A minibinder against lactoylglutathione lyase

The target was lactoylglutathione lyase from Gammaproteobacteria, also known as glyoxalase I.

Target sequence: MPPTRIHHINFVVRDLEEAMTRFEQALGVAPFEVIEHRPRGAQVARTRIGESWIVLVSPYDPESVPGRHLARHGEGFFLLSIGYDDIVKQLERLEASGVQVTDHKPRDGVLDWRVADFGEIHGVNLQFADDDN

Starting binder, a helical protein of 85 residues: MSPEDRERFARLIVEYARAYPEAREGDPAALQRVIQLRIELREALGPEISMALQSEGFLRRMEAALRDPDGADEEVRRRALEALQ

Here is the predicted structure of the unmutated complex.
Amino acid sequence: MPPTRIHHINFVVRDLEEAMTRFEQALGVAPFEVIEHRPRGAQVARTRIGESWIVLVSPYDPESVPGRHLARHGEGFFLLSIGYDDIVKQLERLEASGVQVTDHKPRDGVLDWRVADFGEIHGVNLQFADDDN
Amino acid sequence: MSPEDRERFARLIVEYARAYPEAREGDPAALQRVIQLRIELREALGPEISMALQSEGFLRRMEAALRDPDGADEEVRRRALEALQ
């Protein structure tokens, strides 16, 4: 099953509003919106470029995945999420091929996005996202 | 916060909410206005209130109120004042 698109790219930042402003000033994108969601250890904002989302993640829980990333790597690129019509089928294909994945079941991501982490390829954190919803 | 300051900040919030939809649609002047107002609101109200004003839910409610031909600036300003609670 081919991917549909680059669904979203996440960056970890220390100060969410400052980063929103700097990305908006530099790129001229639509202003970011802060996402209201259950506590997940981070404040999150997103904007859309074409069919893809840019997501800024500002962790306040240092034990969260993005919090540990911030501690290890500082601010910057966090992950690339690739869209599929059905991420369950994508995961099943990988398991049948003997490919190890971090998440073997979908989980909730930012807002209502349904995602599954693949892991790293050449230092790139990769994720799958259900694009049909 | 004094009543005078509440009214001034409520007007800034309304200006922010008015500029936001045009900025979202790609108007460069509106984007610059949104950025400037975000900076002013953060300085005046602090980061917690500023962040709440930038939430998807708040922005959609303000946008809807601004579209009401009978809702007028009074209802929008009232909601902005409530956000300063």

The site comprised a target helix bearing E17, M20, T21, E24 and Q25, and the loop from G28 to E36. It was acidic, with nonpolar footholds such as P31 and V34. All structures and binding changes here were computed, and none was checked by measurement. Each variant was compared with the baseline, the best design up to that point.

The run began with A23R+F58R. Binder A23 rested against target P31, and F58 grazed target E36. The predicted interaction suffered badly, and no reliable pose emerged. Arginine may have been too large for the alanine's spot, though either change could have been responsible.

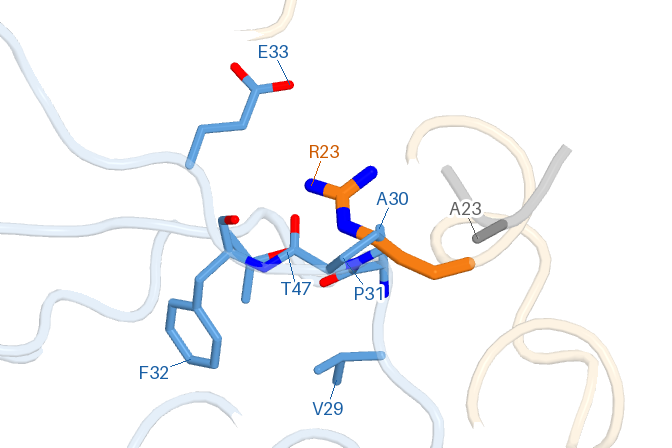
A23R overlaid on the baseline's pose near target P31, with the old side chain gray, the new one orange and target residues blue. Dashes in these pictures mark polar contacts in a single prediction; the text counts only contacts that most of the models share.

In R24M+I35L, binder R24 had skimmed target A30, P31 and E33, while binder I35 lay against target E24 and Q25. This variant was predicted to bind far worse and had no dependable pose. Leucine branches farther from the backbone than isoleucine, so shape may have mattered.

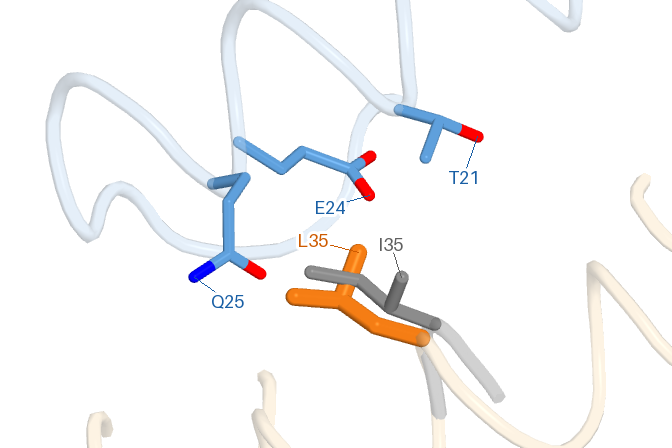
I35L beside target T21, E24 and Q25.

Next came Y20W+S55T. Binder Y20 lay over target P31 and E33, hydrogen bonding to the former's backbone and to the latter, and S55 hydrogen bonded to target E36. The pair shifted predicted binding favorably and became the baseline. W20 gave up those bonds but covered target P31, F32 and E33, while T55 kept its bond and added packing on target V34. A broader ring and an extra methyl plausibly fitted the loop more closely.

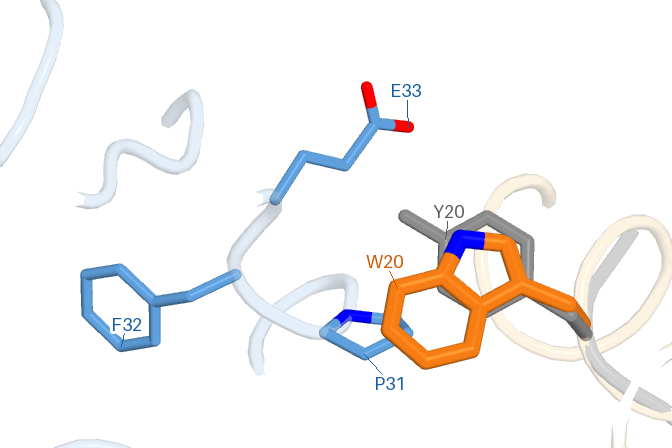
Y20W with target P31, F32 and E33.

W20L+I35R replaced that tryptophan and the isoleucine against target E24 and Q25. With these included, the binder was expected to fall far short of the baseline, and it found no convincing pose. A positive charge near target E24 evidently could not offset whatever packing was lost.

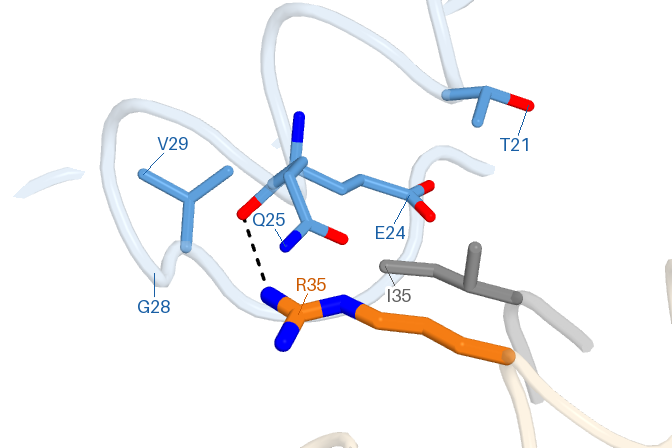
I35R near target T21, E24 and Q25.

In F9Y+M51I+A52R, only binder M51 had touched the target, at L16, E17 and V34. The modelled interaction benefited, and all three changes were kept. I51 lost target L16 but retained the other packing and a backbone hydrogen bond to target E17, while Y9 and R52 made no lasting contact. The contacts did not explain the gain.

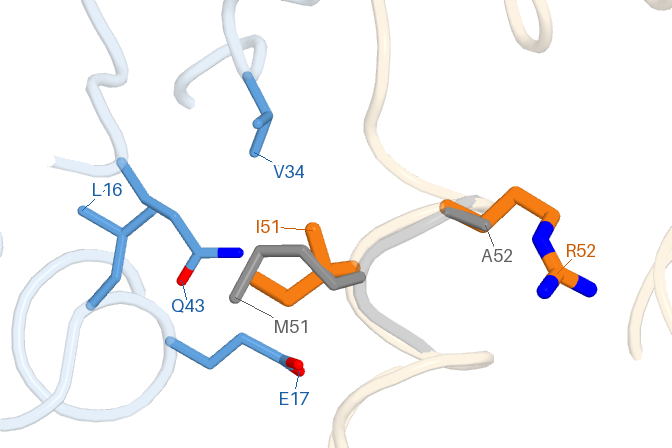
M51I and A52R with target L16, E17, V34 and Q43.

R38K+G57A altered a binder arginine that packed on target M20, hydrogen bonded to T21 and formed a salt bridge with E24, plus a glycine whose backbone bonded to target E36. Predicted binding was about the same, so the baseline stood. K38 kept only the salt bridge, A57 merely brushed target E36, and a few contacts elsewhere lapsed. A long, positive side chain seemed sufficient at 38.

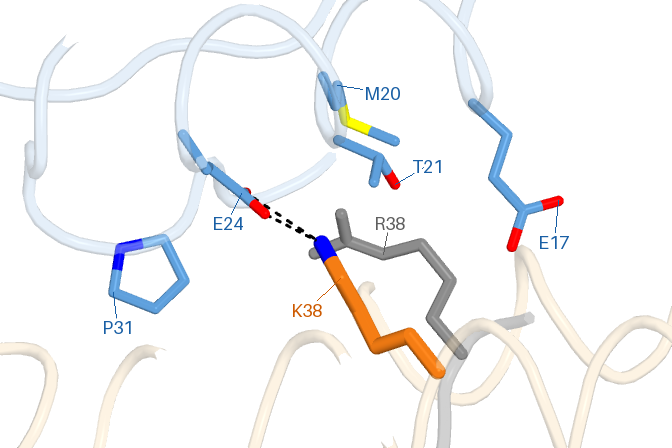
R38K facing target M20, T21 and E24.

P21I+L53F changed two binder residues with no lasting target contact. Placed in the baseline, they moved predicted binding upward and were carried forward. Neither new residue engaged the target, but binder W20 gained a hydrogen bond to the backbone of target F32, while R24 lost a salt bridge to target E33 and Q54 its packing on target M20. Removing a helix proline may have repositioned the neighboring tryptophan.

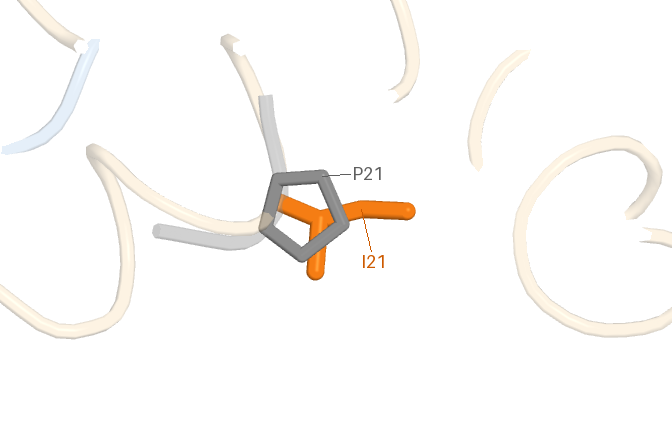
P21I, with no target residue close enough to draw.

In I39L+R61Q, binder I39 had grazed target T21, and R61 formed a salt bridge with target E36. The variant was expected to track the baseline closely and was not adopted. Both contacts disappeared, as did the backbone bond from binder G57 to target E36, suggesting that these were dispensable.

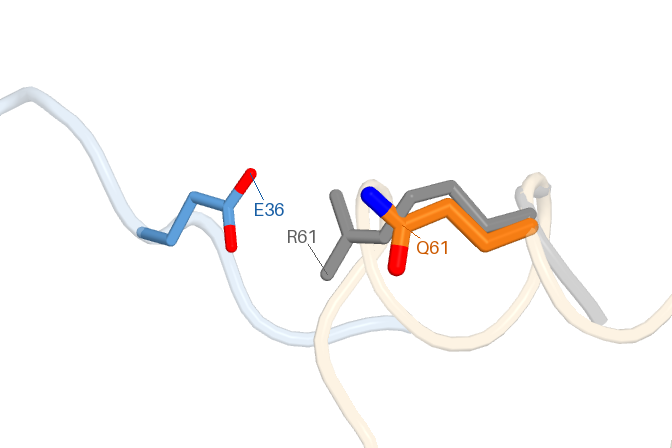
R61Q and target E36.

Of the binder residues changed in Y16F+E43A+E56Y+R79I, only E56 engaged the target. It packed on target E33 and I35, bonded backbone to backbone with V34 and formed a salt bridge with R46, but sat near the like charge of E33. The predicted interaction improved, making this the baseline. Y56 kept the backbone bond and packed on target E33 and L111, and binder L59 gained packing on target E33. Relieving repulsion may have outweighed losing the salt bridge, although the other three changes could have contributed.

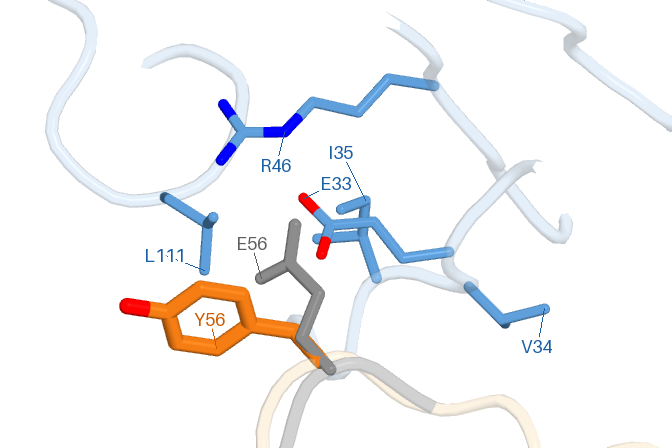
E56Y among target E33, V34, R46 and L111.

R24M+P47E changed marginal binder contacts, R24 near target A30 and P31, and P47 near target E17. Computed binding was essentially unchanged, and the baseline stayed. M24 settled on target P31 and E47 remained peripheral, while binder W20 and L59 lost packing on target E33. This tolerance of methionine cast suspicion on I35L in the earlier pairing.

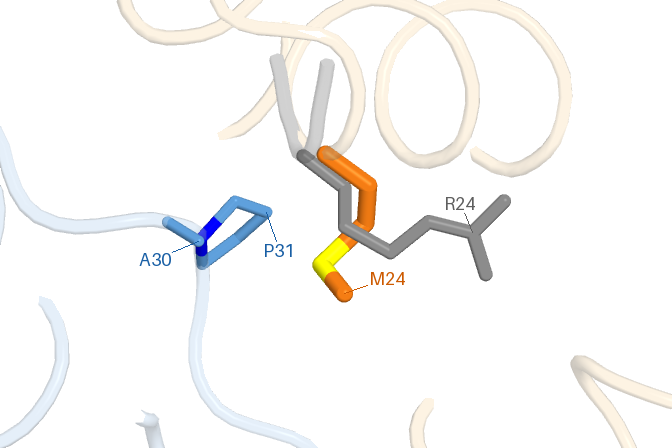
R24M beside target A30 and P31.

A23M+R38V+S50K replaced the binder's alanine on target P31, its arginine at target E24 and a serine hydrogen bonded to target E17. Together they shifted predicted binding sharply downward, leaving no trustworthy pose. Valine cannot form a salt bridge, and the two larger residues may have crowded the interface.

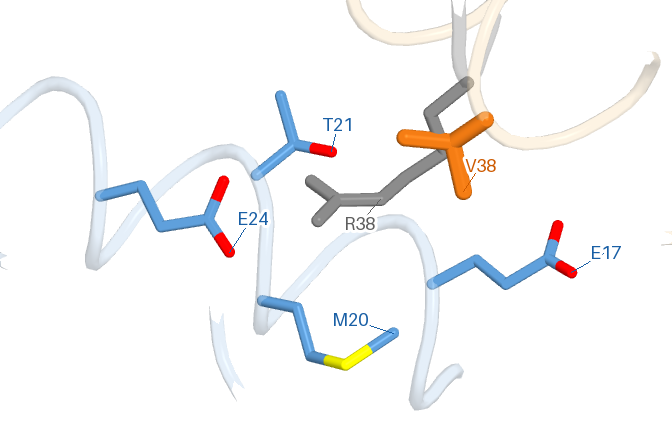
R38V with target E17, M20, T21 and E24.

In V34F+Y56F, binder V34 had lightly touched target E24 and P31, and Y56 lay on target E33 and L111. The variant was expected to underperform the baseline by a wide margin. F34 packed on target P31, but F56 no longer reached target L111, and binder W20 lost its bond to target F32. The new ring at 34 may have displaced the tryptophan, or the tyrosine hydroxyl may have mattered.

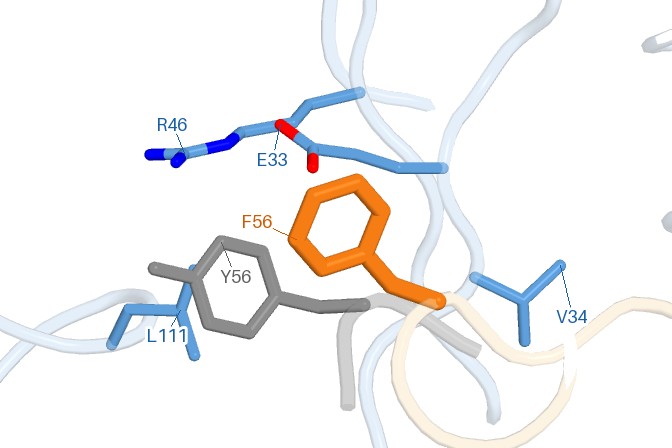
Y56F with target E33, V34, R46 and L111.

R38S+S50Q exchanged the binder residues bonded to target T21 and E24, and to target E17, respectively. The modelled interaction suffered severely, with no credible pose. Serine lacks arginine's reach and charge, and glutamine may have been too long at 50.

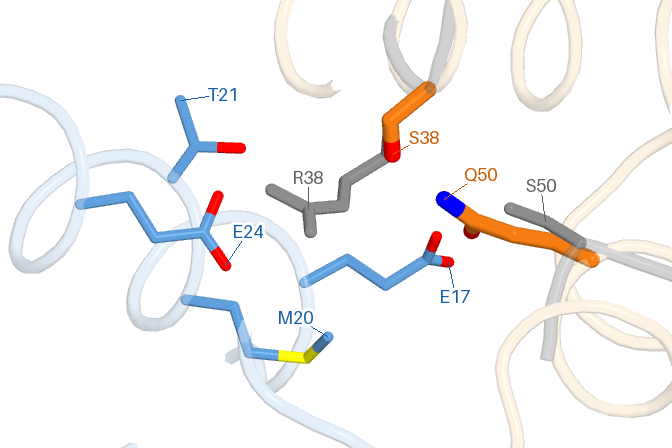
R38S and S50Q overlaid on the baseline's pose near target E17, T21 and E24.

L31F+R38E changed that arginine again, along with a binder leucine nestled against target E24, G28 and P31. Binding was predicted to be much worse, and no placement was reliable. Glutamate would probably repel target E24, which made the phenylalanine hard to judge.

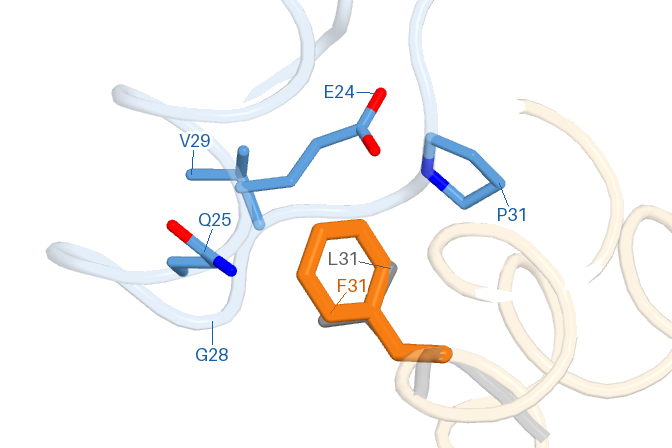
L31F overlaid on the baseline's pose near target E24, G28 and P31.

R38T+I51Y+G57R combined a change at the same arginine with others at binder I51, packed on target E17 and V34, and G57, beside target E36. The set moved predicted binding far down and gave no settled pose. Losing the charge at 38 could have sufficed, though the added bulk may also have hurt.

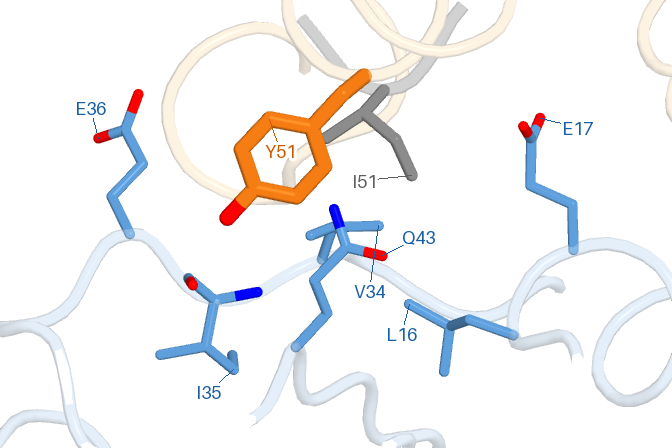
I51Y overlaid on the baseline's pose near target L16, E17 and V34.

In I35H+R42G+P47M+L59F, binder I35 lay on target E24 and Q25, R42 formed salt bridges with target D15 and E17, P47 grazed target E17, and L59 packed on target E33. The variant was expected to trail the baseline. H35 added a hydrogen bond to target E24 and M47 packed on target E17, but G42 lost the salt bridges and F59 only skimmed the loop. The new contacts apparently did not repay those losses.

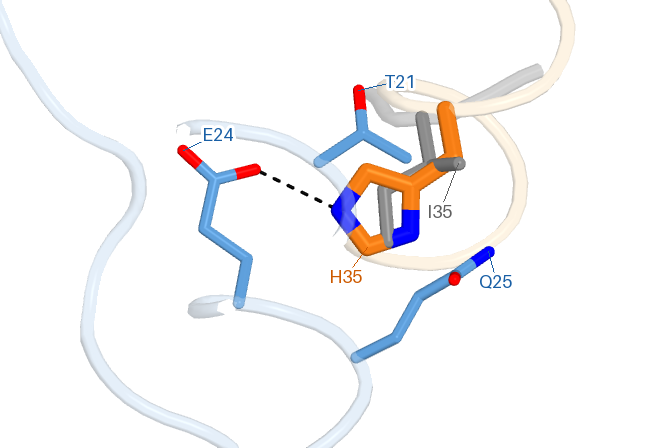
I35H against target T21, E24 and Q25.

V34R+G57P+R60D changed the binder's light contacts with target E24, P31 and E36, and R60's salt bridge with target E33. The predicted interaction deteriorated greatly. R34 gained a salt bridge to target E24, but P57 and D60 made no lasting contact, and binder L31 and L59 lost packing. Proline may have distorted its helix, while aspartate brought negative charge to an acidic loop.

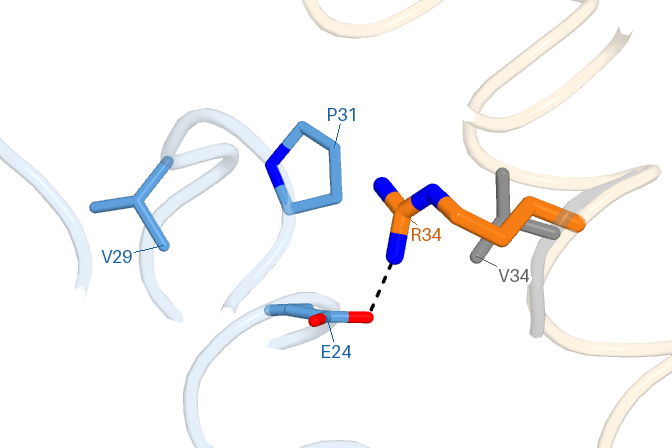
V34R with target E24, V29 and P31.

R38H+S50R+I51Q+Y56L replaced binder residues spanning the site, from target T21 and E24 through E17 and V34 to E33 and L111. This variant was predicted to bind far worse, without a convincing pose. Histidine is shorter than arginine and mostly neutral, but the blame could not be apportioned.

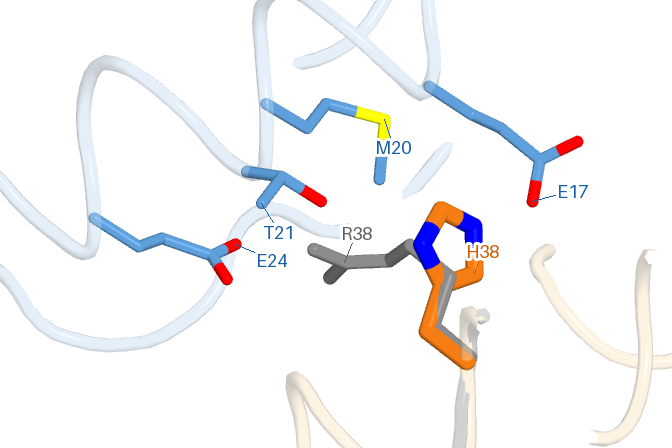
R38H overlaid on the baseline's pose near target M20, T21 and E24.

R24F+I35K altered the binder arginine skimming target A30 and P31, and the isoleucine on target E24 and Q25. The pair shifted predicted binding unfavorably. F24 packed on target P31, while K35 lay on target T21 and Q25 and formed no salt bridge with E24. Isoleucine's compact, branched shape probably suited this spot better.

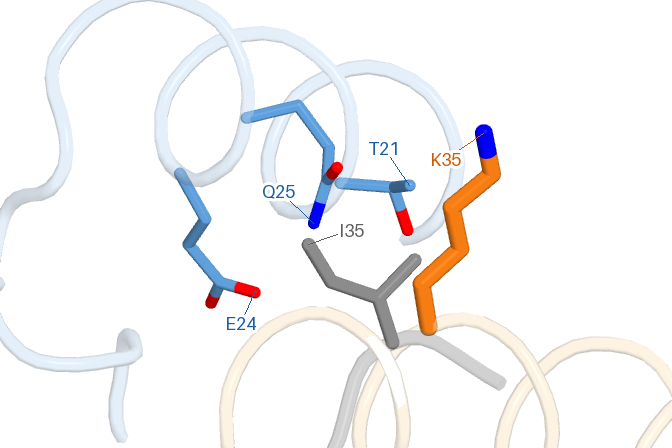
I35K beside target T21, E24 and Q25.

The best design was therefore the baseline established by Y16F+E43A+E56Y+R79I, which also carried Y20W+S55T, F9Y+M51I+A52R and P21I+L53F. It had a confident modelled interface and was predicted to bind far better than the start.

Final sequence: MSPEDRERYARLIVEFARAWIEAREGDPAALQRVIQLRIELRAALGPEISIRFQTYGFLRRMEAALRDPDGADEEVRRIALEALQ

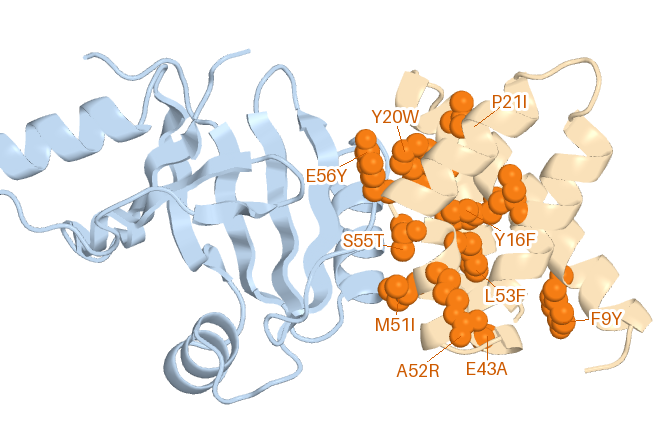
The final complex, with the target pale blue, the binder pale orange and side chains differing from the start as orange spheres.

Against the target's acidic helix, the predictions favored a long, positive side chain at binder position 38, either arginine or lysine, reaching target E24. The best design also kept R42 at target D15 and E17, the hydrogen bonds of S50 and Q54 to target E17, and the packing of binder L31 and I35 around target E24. Along the target loop, the predictions favored tryptophan at binder 20, isoleucine at 51, threonine at 55 and tyrosine at 56, with the backbones of 54 and 56 bonded to target V34, and R60 paired with target E33.

They disfavored variants that removed the positive charge at binder 38, 42 or 60, enlarged A23, V34 or S50, or replaced I35. Because changes always came in groups, these preferences remained inferences, with the most consistent support at positions 35 and 38.